# Side-chain replacements in a minibinder against gamma-D-glutamyl-L-diamino acid endopeptidase 1

The target is gamma-D-glutamyl-L-diamino acid endopeptidase 1 from Bacillaceae.

Target sequence: MKIYARTGDSLWYYSQIFSLPLQLVFDANNSVTPTKLQTGMIVEIPCYKLDHYQLKEGDTLWGISRSFQMPLDRLILVNQSVNPIKLSVGDCILIPTRLSELHSSNNPITK

Starting binder sequence: MSVAEMLKYLLEYLEATDKPEEVFFLALELINEDPELYYQDPSFVGEFSQVFDEAETEEELSESLSRKLNEKLEEQQ

Folding the sequences together gives this model.
Amino acid sequence: MKIYARTGDSLWYYSQIFSLPLQLVFDANNSVTPTKLQTGMIVEIPCYKLDHYQLKEGDTLWGISRSFQMPLDRLILVNQSVNPIKLSVGDCILIPTRLSELHSSNNPITK
Amino acid sequence: MSVAEMLKYLLEYLEATDKPEEVFFLALELINEDPELYYQDPSFVGEFSQVFDEAETEEELSESLSRKLNEKLEEQQ
């Protein structure tokens, strides 16, 4: 899954937001990522798929992030092509879902 | 614009909006248009994002956002 780097973000920050081991994020970006992450650079986020979600009456991005038990900024980072202030009922957004085959872990992958 | 001016603007928006999460989107947009806002306070985005993850209700969210923005504004003195 690909996102675009924002001013000041780091691969460490993305590892926290996507609940991934830092080394896994480094390995996914090692061959193309300079030592300092530049704004607008493509960042690979491993072990995620994107599903479509159609906005319903009463939905807010914050409310959706709580419902799916993920950080709000994870949801924002995967929806960078959408203007969040102009979203309306019936519009589609992307929901990031952790791929379950990555680990058999006692800890949830969600958040 | 200055970090203090951004924080005052965000506080005013928060008081007027019925959708507190818009304050975070607005902050991200302002930083994108003027990256100096990030470099003046690099921890702001992470700290601000965490408020949204810890709040349980919209009322609690609005109160915590106001508190965080005022704390950051006082640091600009």
């Amino acid at each position: 899954m690909k996102i675009y780097a924002r001013t000041g973000d780091s691969l460490w920050y993305y590892s926290q937001i996507f609940s991934l081991p830092l080394q896994l994020v480094f390995d996914a970006n090692n061959s193309v990522t300079p030592t300092k992450l530049q704004t607008g650079m493509i960042v690979e986020i491993p072990c995620y798929k994107l599903d479509h979600y159609q906005l319903k009456e009463g939905d807010t991005l914050w409310g959706i992030s709580r419902s799916f038990q993920m950080p709000l900024d994870r949801l924002i980072l995967v929806n960078q092509s959408v203007n969040p202030i102009k979203l309306s009922v019936g519009d589609c957004i992307l929901i990031p879902t952790r791929l379950s085959e990555l680990h058999s872990s006692n800890n949830p992958i969600t958040k | 614009m200055s970090v203090a001016e951004m924080l005052k603007y965000l506080l005013e928006y928060l008081e007027a909006t019925d959708k507190p999460e818009e304050v975070f989107f607005l902050a991200l947009e302002l930083i994108n248009e003027d990256p100096e806002l990030y470099y003046q306070d690099p921890s702001f985005v992470g700290e601000f994002s965490q408020v949204f993850d810890e709040a349980e209700t919209e009322e609690e969210l609005s109160e915590s956002l106001s508190r965080k923005l005022n704390e950051k504004l006082e640091e600009q003195q």

All structures and binding outcomes described here are computational predictions, not measurements.

## Y38F+N70E

Compared with the starting design, Y38F+N70E produces tighter predicted binding. Binder Phe38 still rests against target Gly8 but lacks the hydroxyl that hydrogen-bonds to its backbone. Binder position 70 has no stable target contact before or after, so the contacts leave the gain unexplained. This variant becomes the parent, the best design so far and the basis for further replacements.

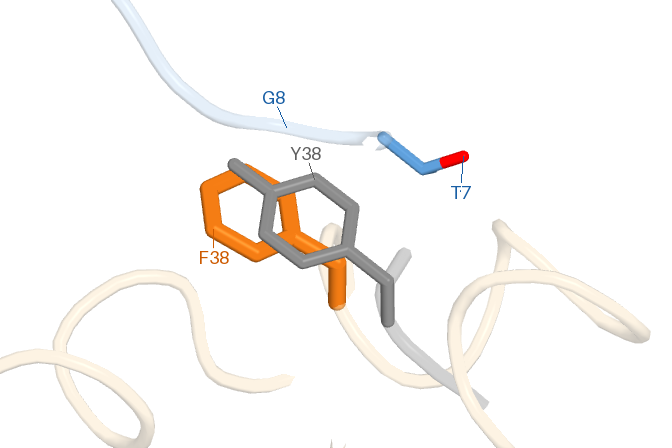
Y38F beside target Thr7 and Gly8, with the old side chain in gray, the new one in orange and target residues in blue. Throughout, dashed lines are the polar contacts of just the one model drawn; the text follows the consensus of the predictions, so the two can differ.

## E21K+F52L

For E21K+F52L, the prediction is much worse binding. In the parent, binder Glu21 lies against target Leu61 and Trp62, while binder Phe52 contacts target Trp62 and Leu72. The variant cannot be placed reliably on the target. Either the charge reversal or the loss of an aromatic ring could disturb the fit around the tryptophan.

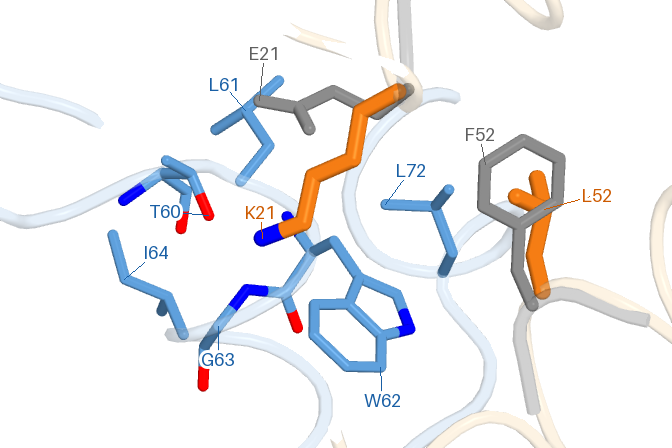
E21K+F52L overlaid on the parent's pose, near target Leu61, Trp62 and Leu72.

## E22N+E58L

Relative to the parent, E22N+E58L makes the design a poorer predicted binder. Binder Asn22 keeps the contact with target Ile85, and binder Leu58 keeps that with target Trp62. Two negative charges are removed, but the unchanged contacts do not account for the decline.

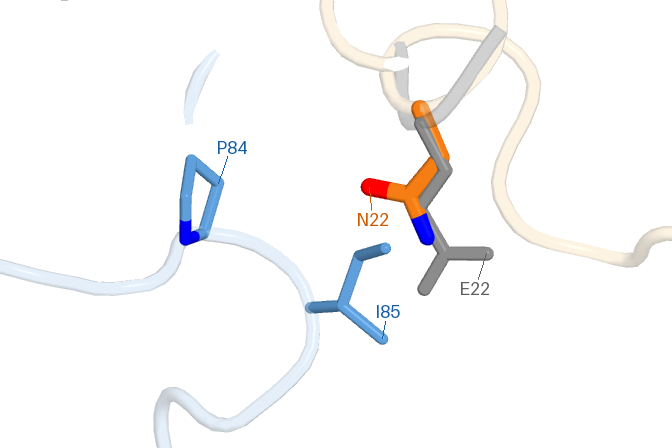
E22N beside target Pro84 and Ile85.

## E21M+E22R

E21M+E22R produces far looser predicted binding than the parent. The two binder glutamates ordinarily meet target Leu61, Trp62 and Ile85. Methionine removes one charge and arginine reverses the other, which may be incompatible with this patch, although no dependable complex emerges to show how.

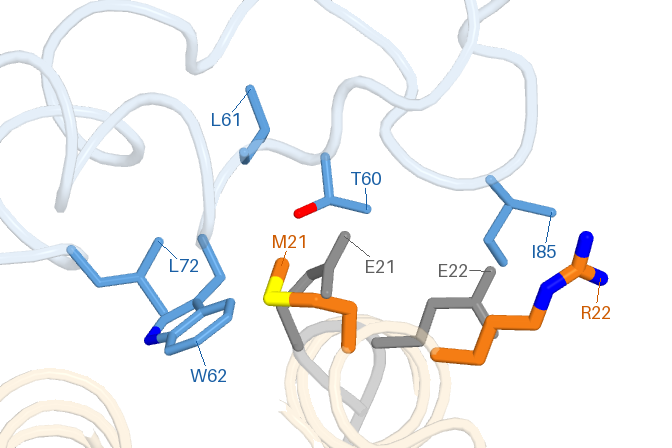
E21M+E22R near target Leu61, Trp62 and Ile85.

## L28K+L61I

The expected result of L28K+L61I is much worse binding. In the parent, binder Leu28 leans on target Arg6, and binder Leu61 on target Trp62. The variant's placement is uncertain. Lysine would bring a positive charge beside the arginine, so repulsion is plausible, but isoleucine's different branching may also contribute.

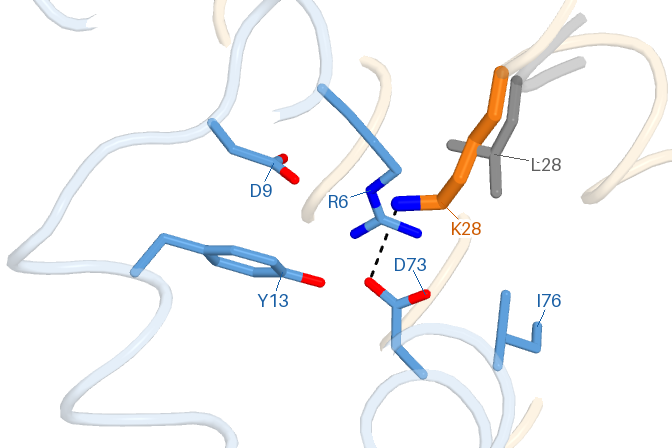
L28K near target Arg6, Asp9, Tyr13, Asp73 and Ile76.

## F38D+E58Q

F38D+E58Q makes the design a far poorer predicted binder than the parent, with no well-defined binding position. Aspartate puts a short, charged group where the binder's Phe38 ring covers target Gly8, and burying such a group is generally costly. Glutamine neutralizes binder Glu58 beside target Trp62. The two effects cannot be separated.

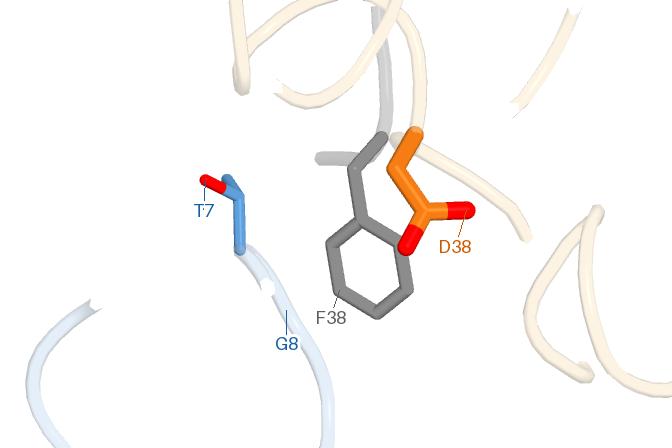
F38D overlaid on the parent's pose, beside target Thr7 and Gly8.

## E21M+F25V

Against the parent, E21M+F25V produces much looser modelled binding. Binder Glu21 again loses its carboxylate beside target Leu61 and Trp62, and binder Phe25, which covers target Pro84 and Ile85, shrinks considerably. The complex is too uncertain to inspect, but a third large decline involving Glu21 suggests that this glutamate matters.

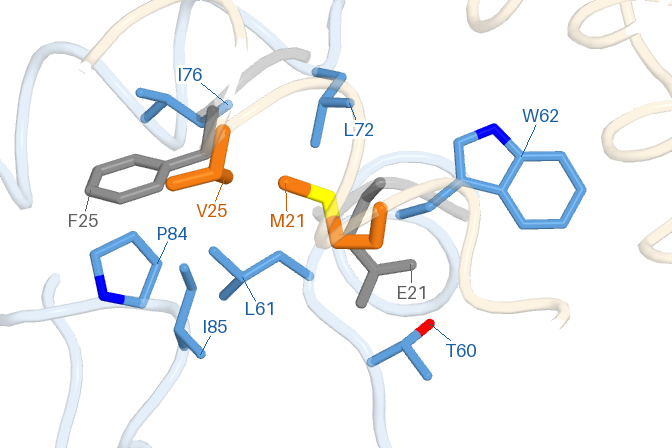
E21M+F25V near target Leu61, Trp62, Pro84 and Ile85.

## V45A+F52V

For V45A+F52V, much worse binding is predicted. Binder Ala45 gives up marginal contacts with target Arg6 and Tyr13. Binder Val52 retains the backbone hydrogen bond to target Trp62 and the contact with target Leu72, but no longer packs against the tryptophan. New contacts from binder Glu21 to target Thr60 and binder Leu28 to target Ile76 do not compensate. The lost ring packing is a likely contributor, since valine offers much less surface.

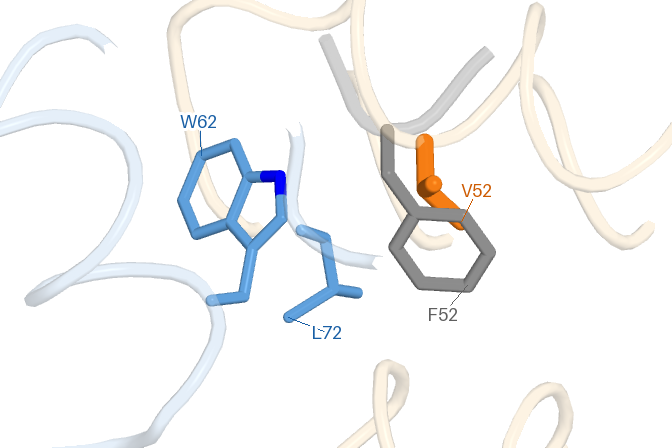
F52V beside target Trp62 and Leu72.

## I31V+E58D

Relative to the parent, I31V+E58D yields a far poorer predicted binder. Each replacement removes one carbon, from binder Ile31 against target Thr7 and from binder Glu58 against target Trp62. No reliable bound arrangement results. Because both replacements preserve chemical character, reach may matter at one or both positions.

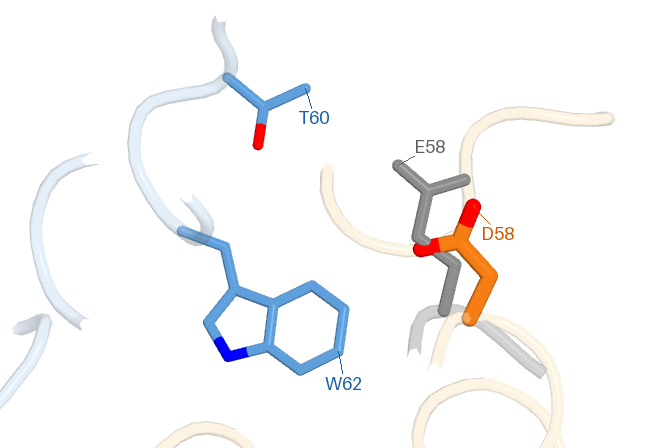
E58D near target Thr60 and Trp62.

## F24R+E56L

F24R+E56L produces looser predicted binding than the parent. Binder Phe24 sits against target Asp73 and Ile76. The arginine replacing it forms a salt bridge with target Asp73 and contacts target Leu72, but also approaches the like charge of target Arg6. Repulsion and lost ring packing may outweigh the salt bridge. Binder position 56 only grazes target Trp62 in either form.

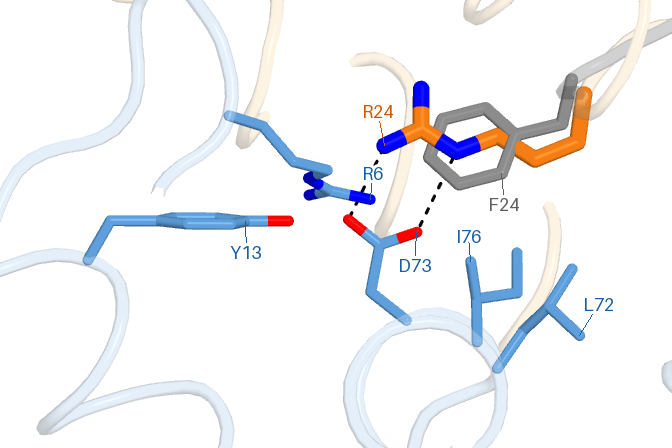
F24R among target Arg6, Leu72, Asp73 and Ile76.

## F52M+L61Y

The computed outcome for F52M+L61Y is much worse binding, and the variant's position on the target is unresolved. In the parent, binder Phe52 and Leu61 both press against target Trp62. Flexible methionine may substitute poorly for a flat ring, and the bulkier tyrosine may crowd the same site.

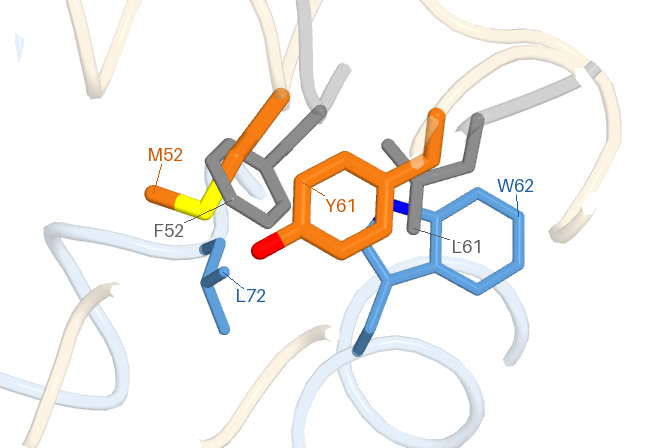
F52M+L61Y beside target Trp62 and Leu72.

## E21L+L61K

E21L+L61K makes the design a much poorer predicted binder than the parent. Two binder neighbors of target Trp62 change character: Glu21 becomes nonpolar and Leu61 becomes charged. Either could disrupt packing around the indole ring, though there is no trustworthy complex in which to check.

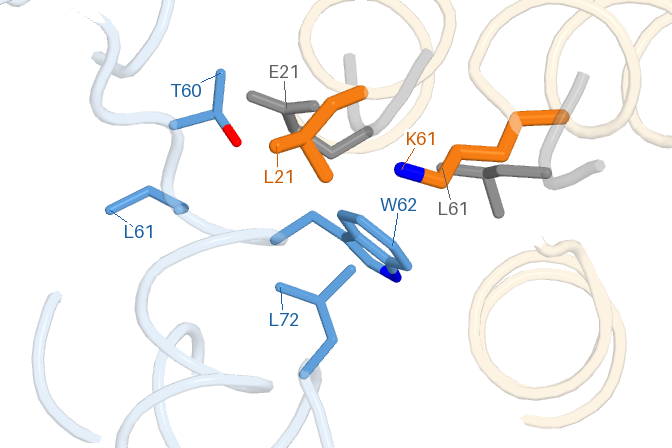
E21L+L61K near target Thr60, Leu61, Trp62 and Leu72.

## K19R+A55G

Compared with the parent, K19R+A55G produces far looser predicted binding. Binder position 19 shifts its faint contact from target Leu87 to target Thr60 and Ile85, and binder position 55 still skims target Trp62 and Arg66. Elsewhere, binder Glu21 gains contact with target Thr60, while binder Ile31 loses target Thr7. These small shifts do not readily explain so large a decline, although glycine may make its loop too flexible.

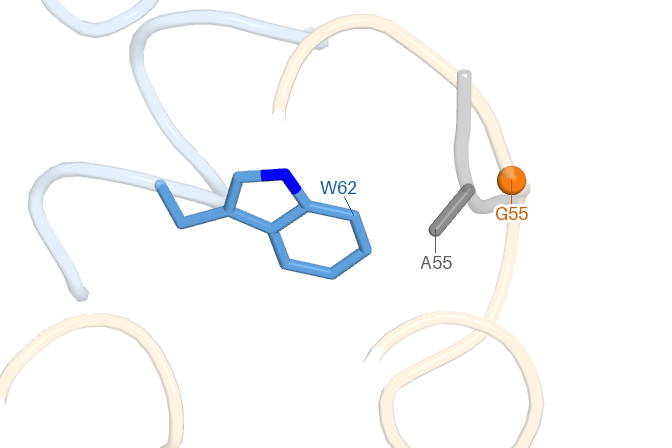
A55G near target Trp62.

## A16K+F25I

For A16K+F25I, the prediction is better binding. Binder Ile25 keeps the phenylalanine's contact with target Pro84 but drops that with target Ile85, and binder position 16 has no persistent contact in either design. A compact hydrophobic side chain may suit the proline surface, but neither replacement is tested alone. Both carry into the new parent.

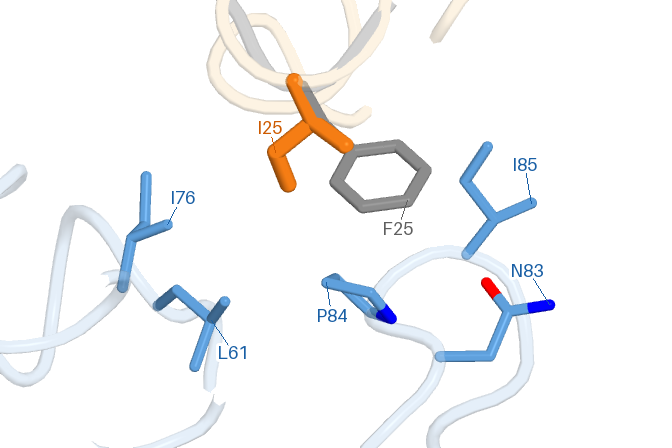
F25I near target Leu61, Ile76, Pro84 and Ile85.

## F48V+E56K

Relative to the parent, F48V+E56K makes the design a better predicted binder. Binder position 48 makes no lasting target contact, and binder Lys56 brushes target Trp62 just as the glutamate does. The contacts offer no explanation, leaving internal packing or overall charge as possibilities. This variant becomes the parent.

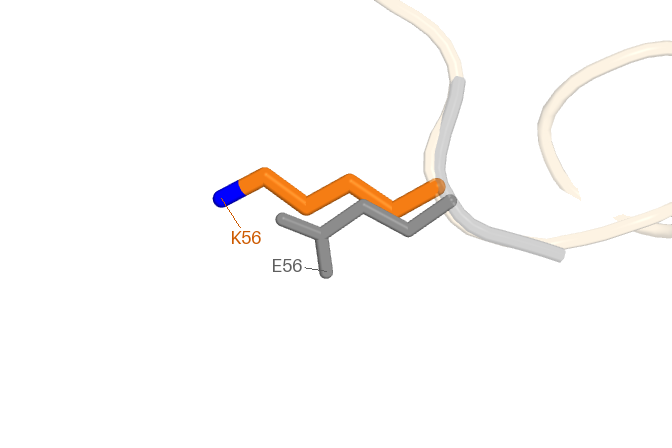
E56K, with no target residue close enough to be drawn.

## E21K+F24Y

E21K+F24Y produces much looser predicted binding than the parent and cannot be positioned with confidence. In this parent, binder Glu21 hydrogen-bonds to the backbone of target Leu61 while lying against it and target Trp62. Lysine cannot accept a hydrogen bond as a carboxylate does. Binder Tyr24 also adds a hydroxyl to the ring that meets target Asp73 and Ile76, so the cause may be shared.

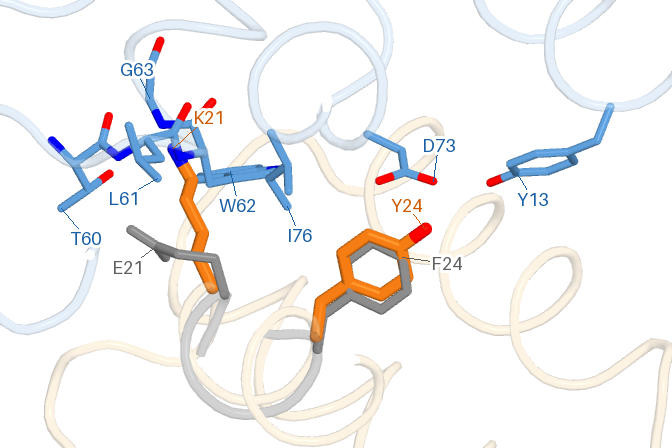
E21K+F24Y overlaid on the parent's pose, near target Leu61, Trp62, Asp73 and Ile76.

## F38Y+L61V

The expected result of F38Y+L61V is essentially unchanged binding. Binder Tyr38 restores the hydrogen bond to the backbone of target Gly8, binder Asn32 gains one to the backbone of target Thr7, and binder Val61 still reaches target Trp62. The replacements may each be neutral or may offset one another. The parent is retained.

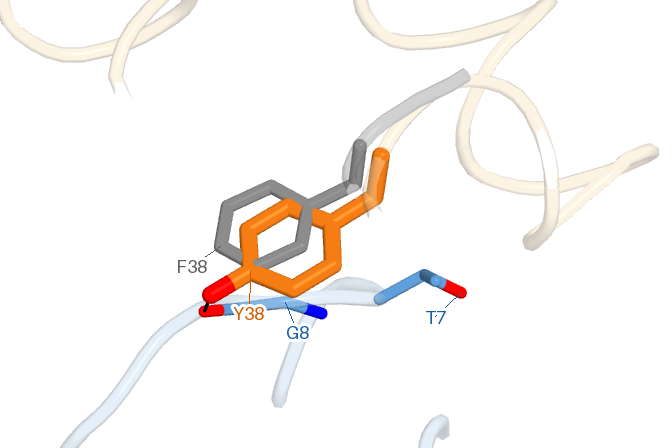
F38Y beside target Thr7 and Gly8.

## A16K+F25I+Y38F+F48V+E56K+N70E

The best design overall combines these six replacements. It is predicted to bind far better than the starting design, and its interface is modelled with confidence.

Final binder sequence: MSVAEMLKYLLEYLEKTDKPEEVFILALELINEDPELFYQDPSFVGEVSQVFDEAKTEEELSESLSRKLEEKLEEQQ

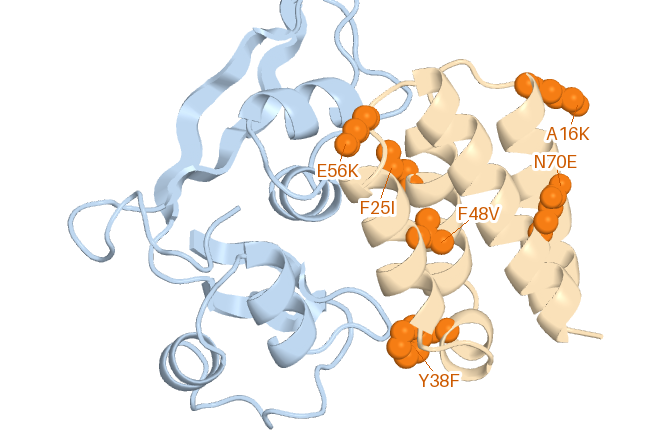
The whole final complex, with the target in pale blue, the binder in pale orange and side chains that differ from the start as orange spheres.

## What the predictions favor

The predictions favor a binder that surrounds target Trp62, here with binder Glu21, Phe52, Glu58 and Leu61. Every variant replacing one of the first three fares worse, which supports glutamate at 21 and 58 and an aromatic ring at 52, although replacements always come in pairs. Binder position 61 accommodates leucine or, alongside F38Y, valine. Nearby, binder Asp53, which is never varied, forms a salt bridge with target Arg66 and a hydrogen bond to the backbone of target Leu72.

The remaining interface mostly favors nonpolar side chains. Binder Phe24 covers target Asp73 and Ile76, while binder Ile25, Leu28 and Ile31 meet target Pro84, Arg6 and Thr7, respectively. An aromatic ring at binder position 38 covers target Gly8. Binder Glu22 adds a contact with target Ile85, and binder Asn32 and Pro35 engage target Thr7.

The predictions disfavor variants that bring positive charge near target Arg6, put charges at the nonpolar contact positions, trim the reach of binder positions 31 and 58 together, or pair loop replacements K19R and A55G. An added hydrogen bond or salt bridge does not by itself ensure tighter predicted binding.